# Designing a minibinder for a Spirochaetaceae ferredoxin-type protein

The target is a 2Fe-2S ferredoxin-type domain-containing protein from Spirochaetaceae.

Target sequence: MLIEFVLNDEPTSVEVPAYKRLADVLREGFNLTGLRSACGKGYCGLCTVVLNEELVYSCMIPVFQIRGKSVQTIEGYAETEGFNDVFEGFKEAGVHLCDYCAPTRTLTTGILLDRYVRPDARQIEEILSSVKCNCTPYETLKKGILLTSQIRQKRLKS

Starting binder: SGPSPEYLKKFEKQKDSLIKMFRKYGLSEKIINELLDQIKNEEYDESFELIEEASGNDQFIREFMFFLNKHLLN

Nothing here has been measured: all structures and effects on binding are computational predictions.

## Helix 3 and the target's Met1, Ala18 and Phe64

The first mutant, D45E, is predicted to impair binding severely. Asp45, on binder helix 3, touches the target's Met1 and hydrogen-bonds to the backbone of Met1 and Ala18. With glutamate, the binder cannot be placed reliably. The charge is unchanged, so the extra methylene probably carries the carboxylate past its partners.

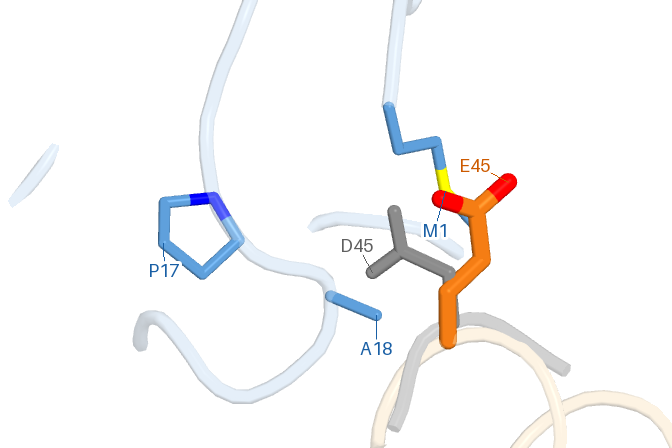
D45E beside the target's Met1, Pro17 and Ala18, with the old side chain gray, the new one orange and target residues blue. These views use one predicted model apiece and draw its polar contacts as dashes; the discussion ignores those that don't recur across predictions.

E52W, further along helix 3, is predicted to improve binding. Glu52 lies against the target's Phe64 and forms a salt bridge with its Arg67. Tryptophan keeps only the Phe64 contact, but a broad ring covering that hydrophobic side chain plausibly outweighs the lost charge pair. This mutant becomes the running best.

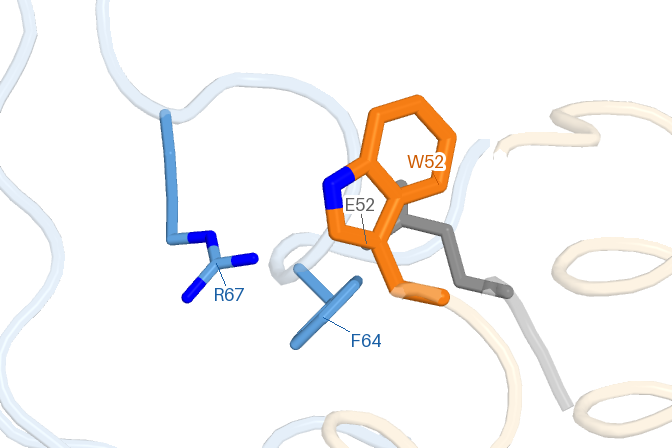
E52W with the target's Phe64 and Arg67.

Together, D45N and F48Y are predicted to impair binding greatly. Asn45 keeps the hydrogen bond to the target's Ala18 backbone but loses the one to Met1. Tyr48, like Phe48, meets the target's Ala18, Tyr19 and Phe64, though it brings a hydroxyl into largely nonpolar surroundings. Either substitution could be responsible.

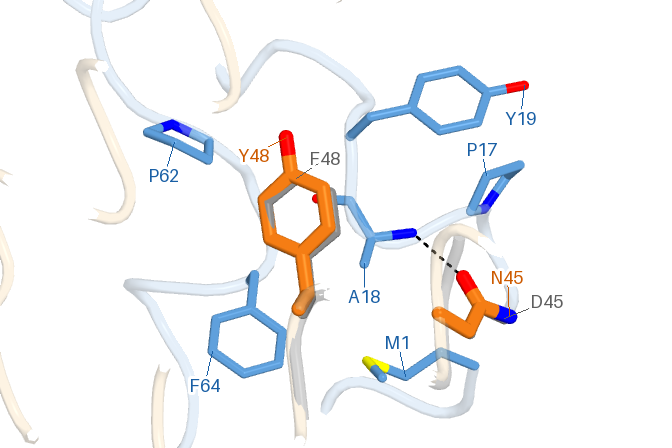
D45N and F48Y near the target's Met1, Ala18, Tyr19 and Phe64.

## The target's patch around Tyr19 and Pro62

Combining F48G with M65L is predicted to impair binding sharply. Glycine removes the ring at binder position 48, while leucine shortens Met65, which reaches from helix 4 to the target's Tyr19, Arg21, Met60, Ile61 and Pro62. No dependable complex emerges, and the two effects cannot be separated.

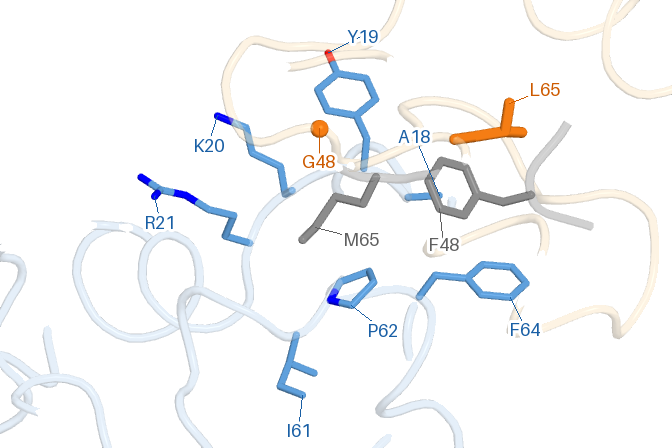
F48G and M65L, laid onto the earlier design's pose, near the target's Ala18, Tyr19, Pro62 and Phe64.

M65I alone is also predicted to impair binding heavily. Methionine's broad set of contacts gives way to an uncertain placement. Isoleucine is hydrophobic too, but short and branched, so it likely cannot span the patch.

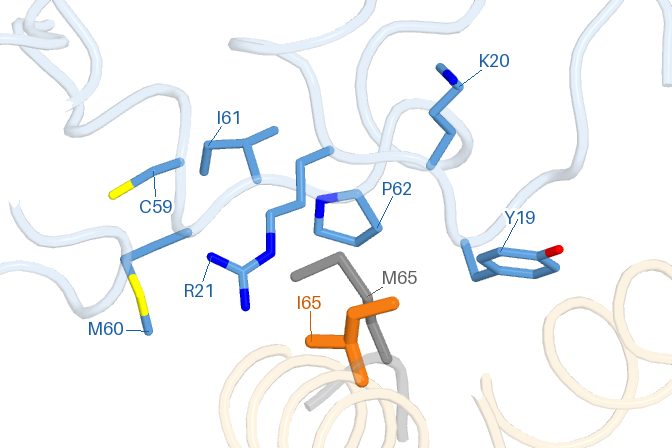
M65I facing the target's Tyr19, Arg21, Met60, Ile61 and Pro62.

With M65F, binding is predicted to improve. Phenylalanine meets the same target residues as methionine, while the binder's Ile61 and Arg62 lose touch with the target's Pro62. A rigid, flat ring may simply fill this space better than a flexible chain. Phe65 joins Trp52 in the running best.

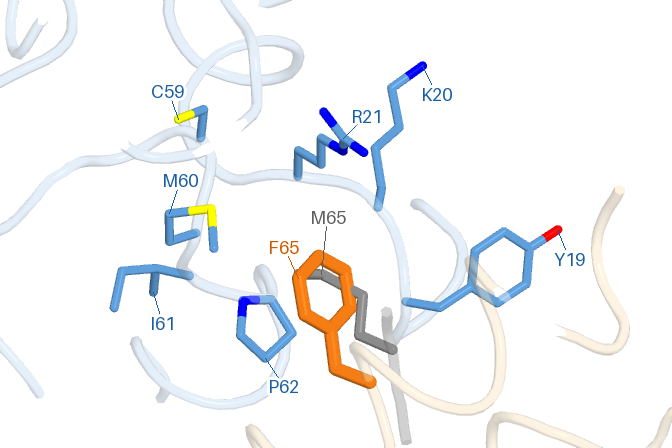
M65F among the target's Tyr19, Arg21, Met60, Ile61 and Pro62.

## Contacts with the target's Gln65 and Tyr19

R62N is predicted to leave binding essentially unchanged. On helix 4, Arg62 rests against the target's Gln65, and asparagine hydrogen-bonds to it instead. The binder's Asp58 and Ile61 also gain contacts with Gln65, yet no benefit follows, perhaps because the new hydrogen bonds merely replace bonds to water. Arg62 stays.

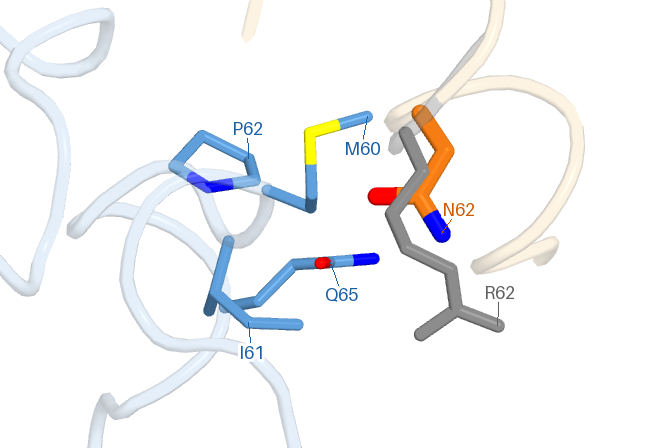
R62N near the target's Pro62 and Gln65.

Y44L likewise makes little predicted difference to binding. Both tyrosine and leucine lean from helix 3 onto the target's Tyr19, suggesting that this contact needs neither a ring nor a hydroxyl. The running best keeps Tyr44.

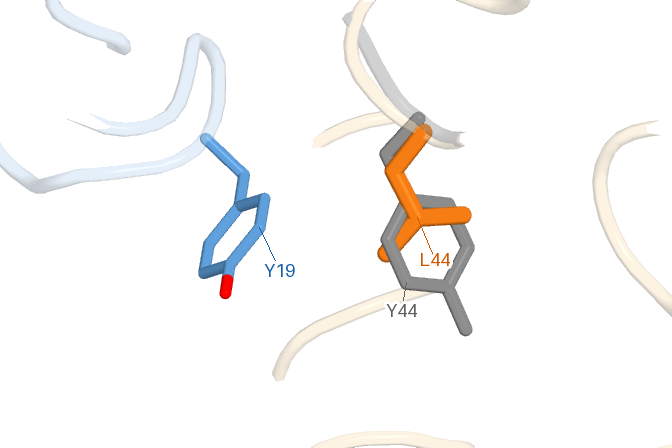
Y44L next to the target's Tyr19.

A mutant carrying F48T and R62L is predicted to impair binding drastically, and its position on the target is unresolved. Threonine is too small to replace Phe48's contacts with the target's Ala18, Tyr19 and Phe64, while leucine puts a nonpolar group by its Gln65. Since position 62 tolerates asparagine, the lost ring is the likelier cause, though neither substitution is isolated.

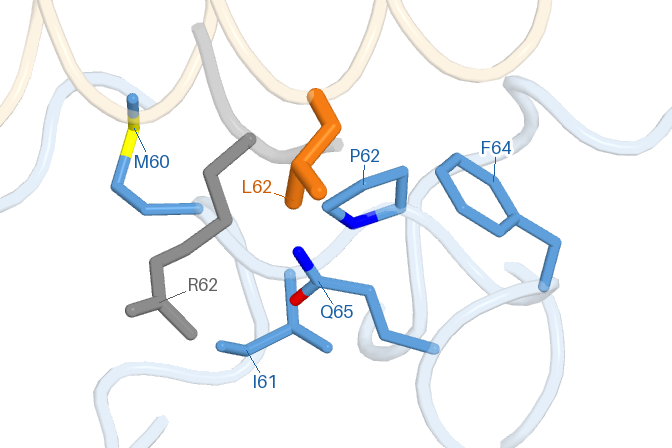
R62L near the target's Met60, Pro62, Phe64 and Gln65.

For F65L, the prediction is strongly impaired binding. Leucine still reaches the target's Tyr19 and Pro62 but loses the ring's contacts with Arg21, Met60 and Ile61. As with isoleucine, a short, branched side chain seems to cover too little of the patch.

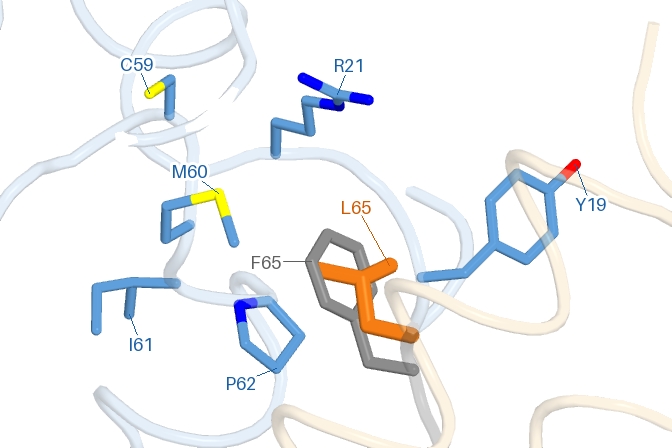
F65L with the target's Tyr19, Arg21, Met60, Ile61 and Pro62.

## The target's backbone at Met1, Ala18 and Tyr19

D45L is predicted to impair binding severely, leaving no trustworthy arrangement of the chains. Leucine resembles aspartate in outline but cannot make its hydrogen bonds to the target's Met1 and Ala18 backbone, so shape alone appears insufficient.

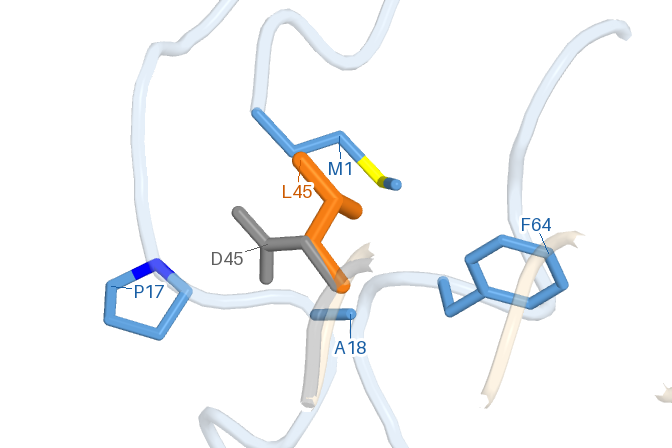
D45L, laid onto the earlier design's pose, beside the target's Met1, Pro17 and Ala18.

N57S with N69Q is predicted to improve binding. Binder position 57, in a loop, makes no lasting target contact with either side chain. On helix 4, Asn69 by now only grazes the target's Tyr19 and Arg21, whereas the longer glutamine hydrogen-bonds to the Tyr19 backbone. The binder's Phe48 also gains contact with the target's Pro62. Glutamine's reach is a plausible explanation, but Ser57 may contribute. Both enter the running best.

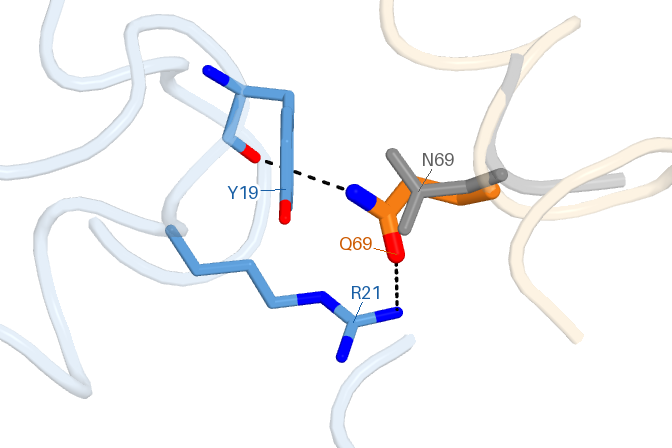
N69Q beside the target's Tyr19 and Arg21.

## The binder's nonpolar face and its polar edge

I61V has no appreciable predicted effect on binding. Isoleucine and valine at this helix 4 position both touch the target's Phe64, so the extra carbon seems dispensable. The binder retains Ile61.

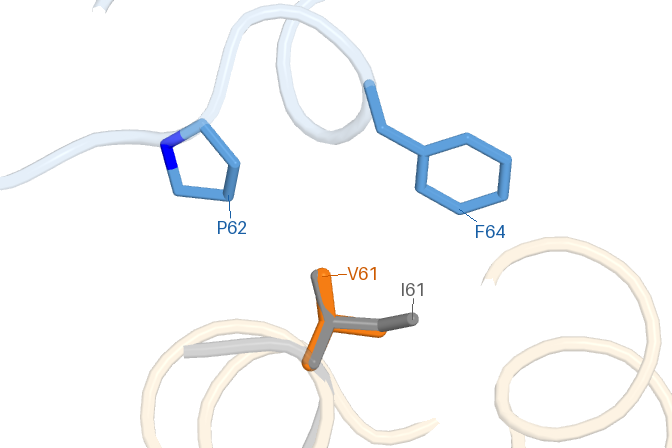
I61V near the target's Pro62 and Phe64.

F48M is predicted to impair binding greatly. Phe48 bridges the target's Ala18, Tyr19, Pro62 and Phe64, but methionine keeps only Tyr19, and the binder's Glu49 loses the target's Met1. This single substitution suggests that the ring's shape matters beyond its hydrophobicity.

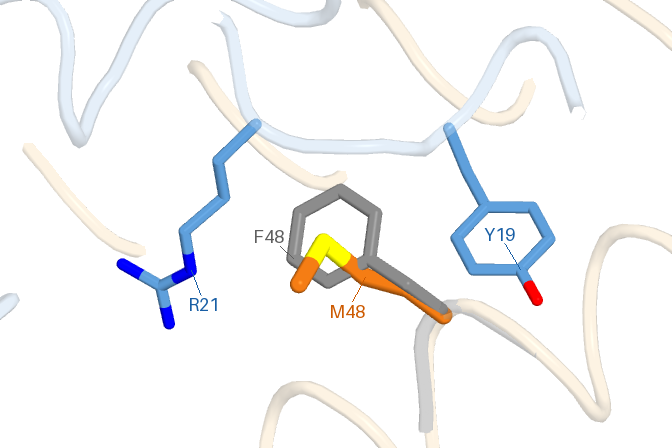
F48M with the target's Tyr19 and Arg21, the old binder laid onto the new pose.

With D45I, binding is again predicted to be badly impaired, and the model finds no convincing fit. Like leucine, isoleucine offers no side-chain hydrogen bonds to the target's Met1 and Ala18 backbone. Taken with glutamate, this points to a need for both polarity and the proper length.

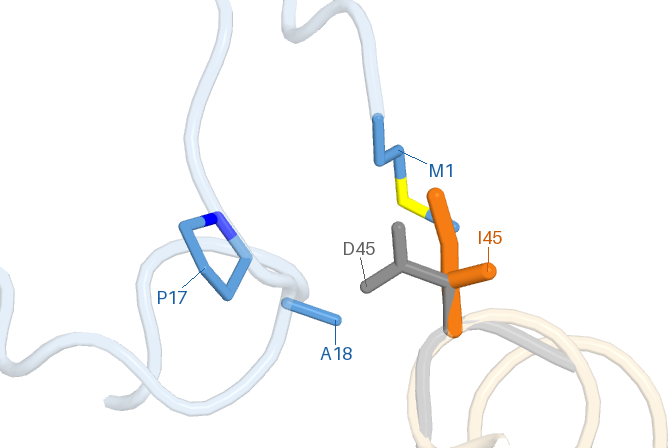
D45I, laid onto the earlier design's pose, near the target's Met1, Pro17 and Ala18.

F65L, now in the binder carrying Ser57 and Gln69, is once more predicted to impair binding sharply. Leucine retains only the target's Tyr19 and Pro62, and the binder's Phe48 loses the target's Ala18 and Pro62. New contacts from binder residues Asp45, Ile61 and Arg62 apparently cannot compensate.

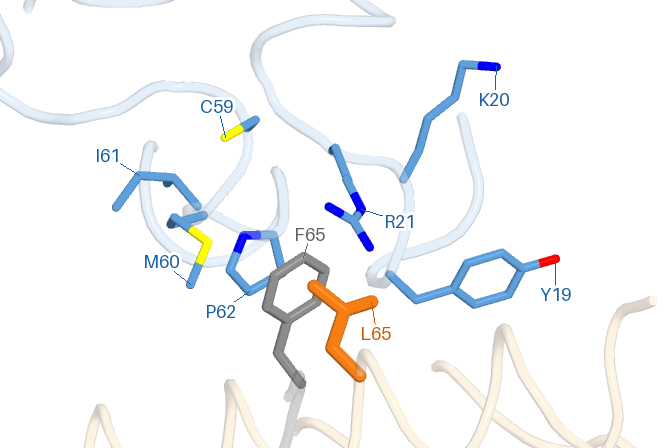
F65L facing the target's Tyr19, Arg21, Met60, Ile61 and Pro62.

## What the target wants from a binder

The best design overall carries E52W, N57S, M65F and N69Q. It is predicted to bind far better than the starting binder, with a confidently modelled interface.

Final binder: SGPSPEYLKKFEKQKDSLIKMFRKYGLSEKIINELLDQIKNEEYDESFELIWEASGSDQFIREFFFFLQKHLLN

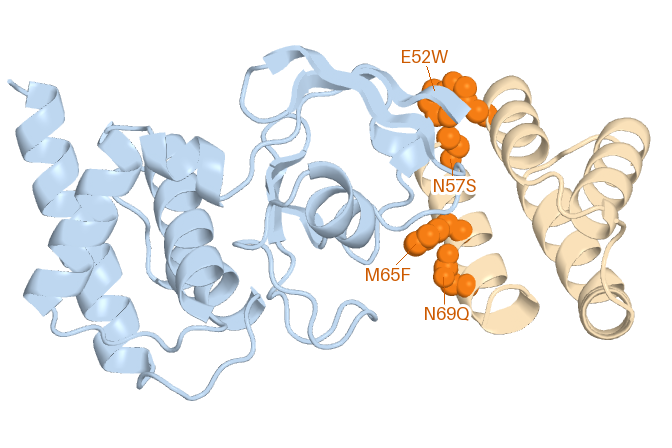
The final complex, with the target pale blue, the binder pale orange and side chains that differ from the start as orange spheres.

The predictions favor an aromatic core on binder helices 3 and 4. Phe48 spans the target's Ala18, Tyr19, Pro62 and Phe64; Phe65 covers its Tyr19, Arg21 and Met60 to Pro62; and Trp52 lies against its Phe64. Beside this core, they favor polar side chains that fit the target's backbone: Asp45 for Met1 and Ala18, and possibly Gln69 for Tyr19, though Gln69 is tested only with Ser57.

Binder positions 44, 61 and 62 look more forgiving, accepting leucine, valine and asparagine respectively without predicted gain. The substitutions to avoid are those that lengthen Asp45 or make it nonpolar, remove the ring at position 48, or put a branched aliphatic side chain at position 65.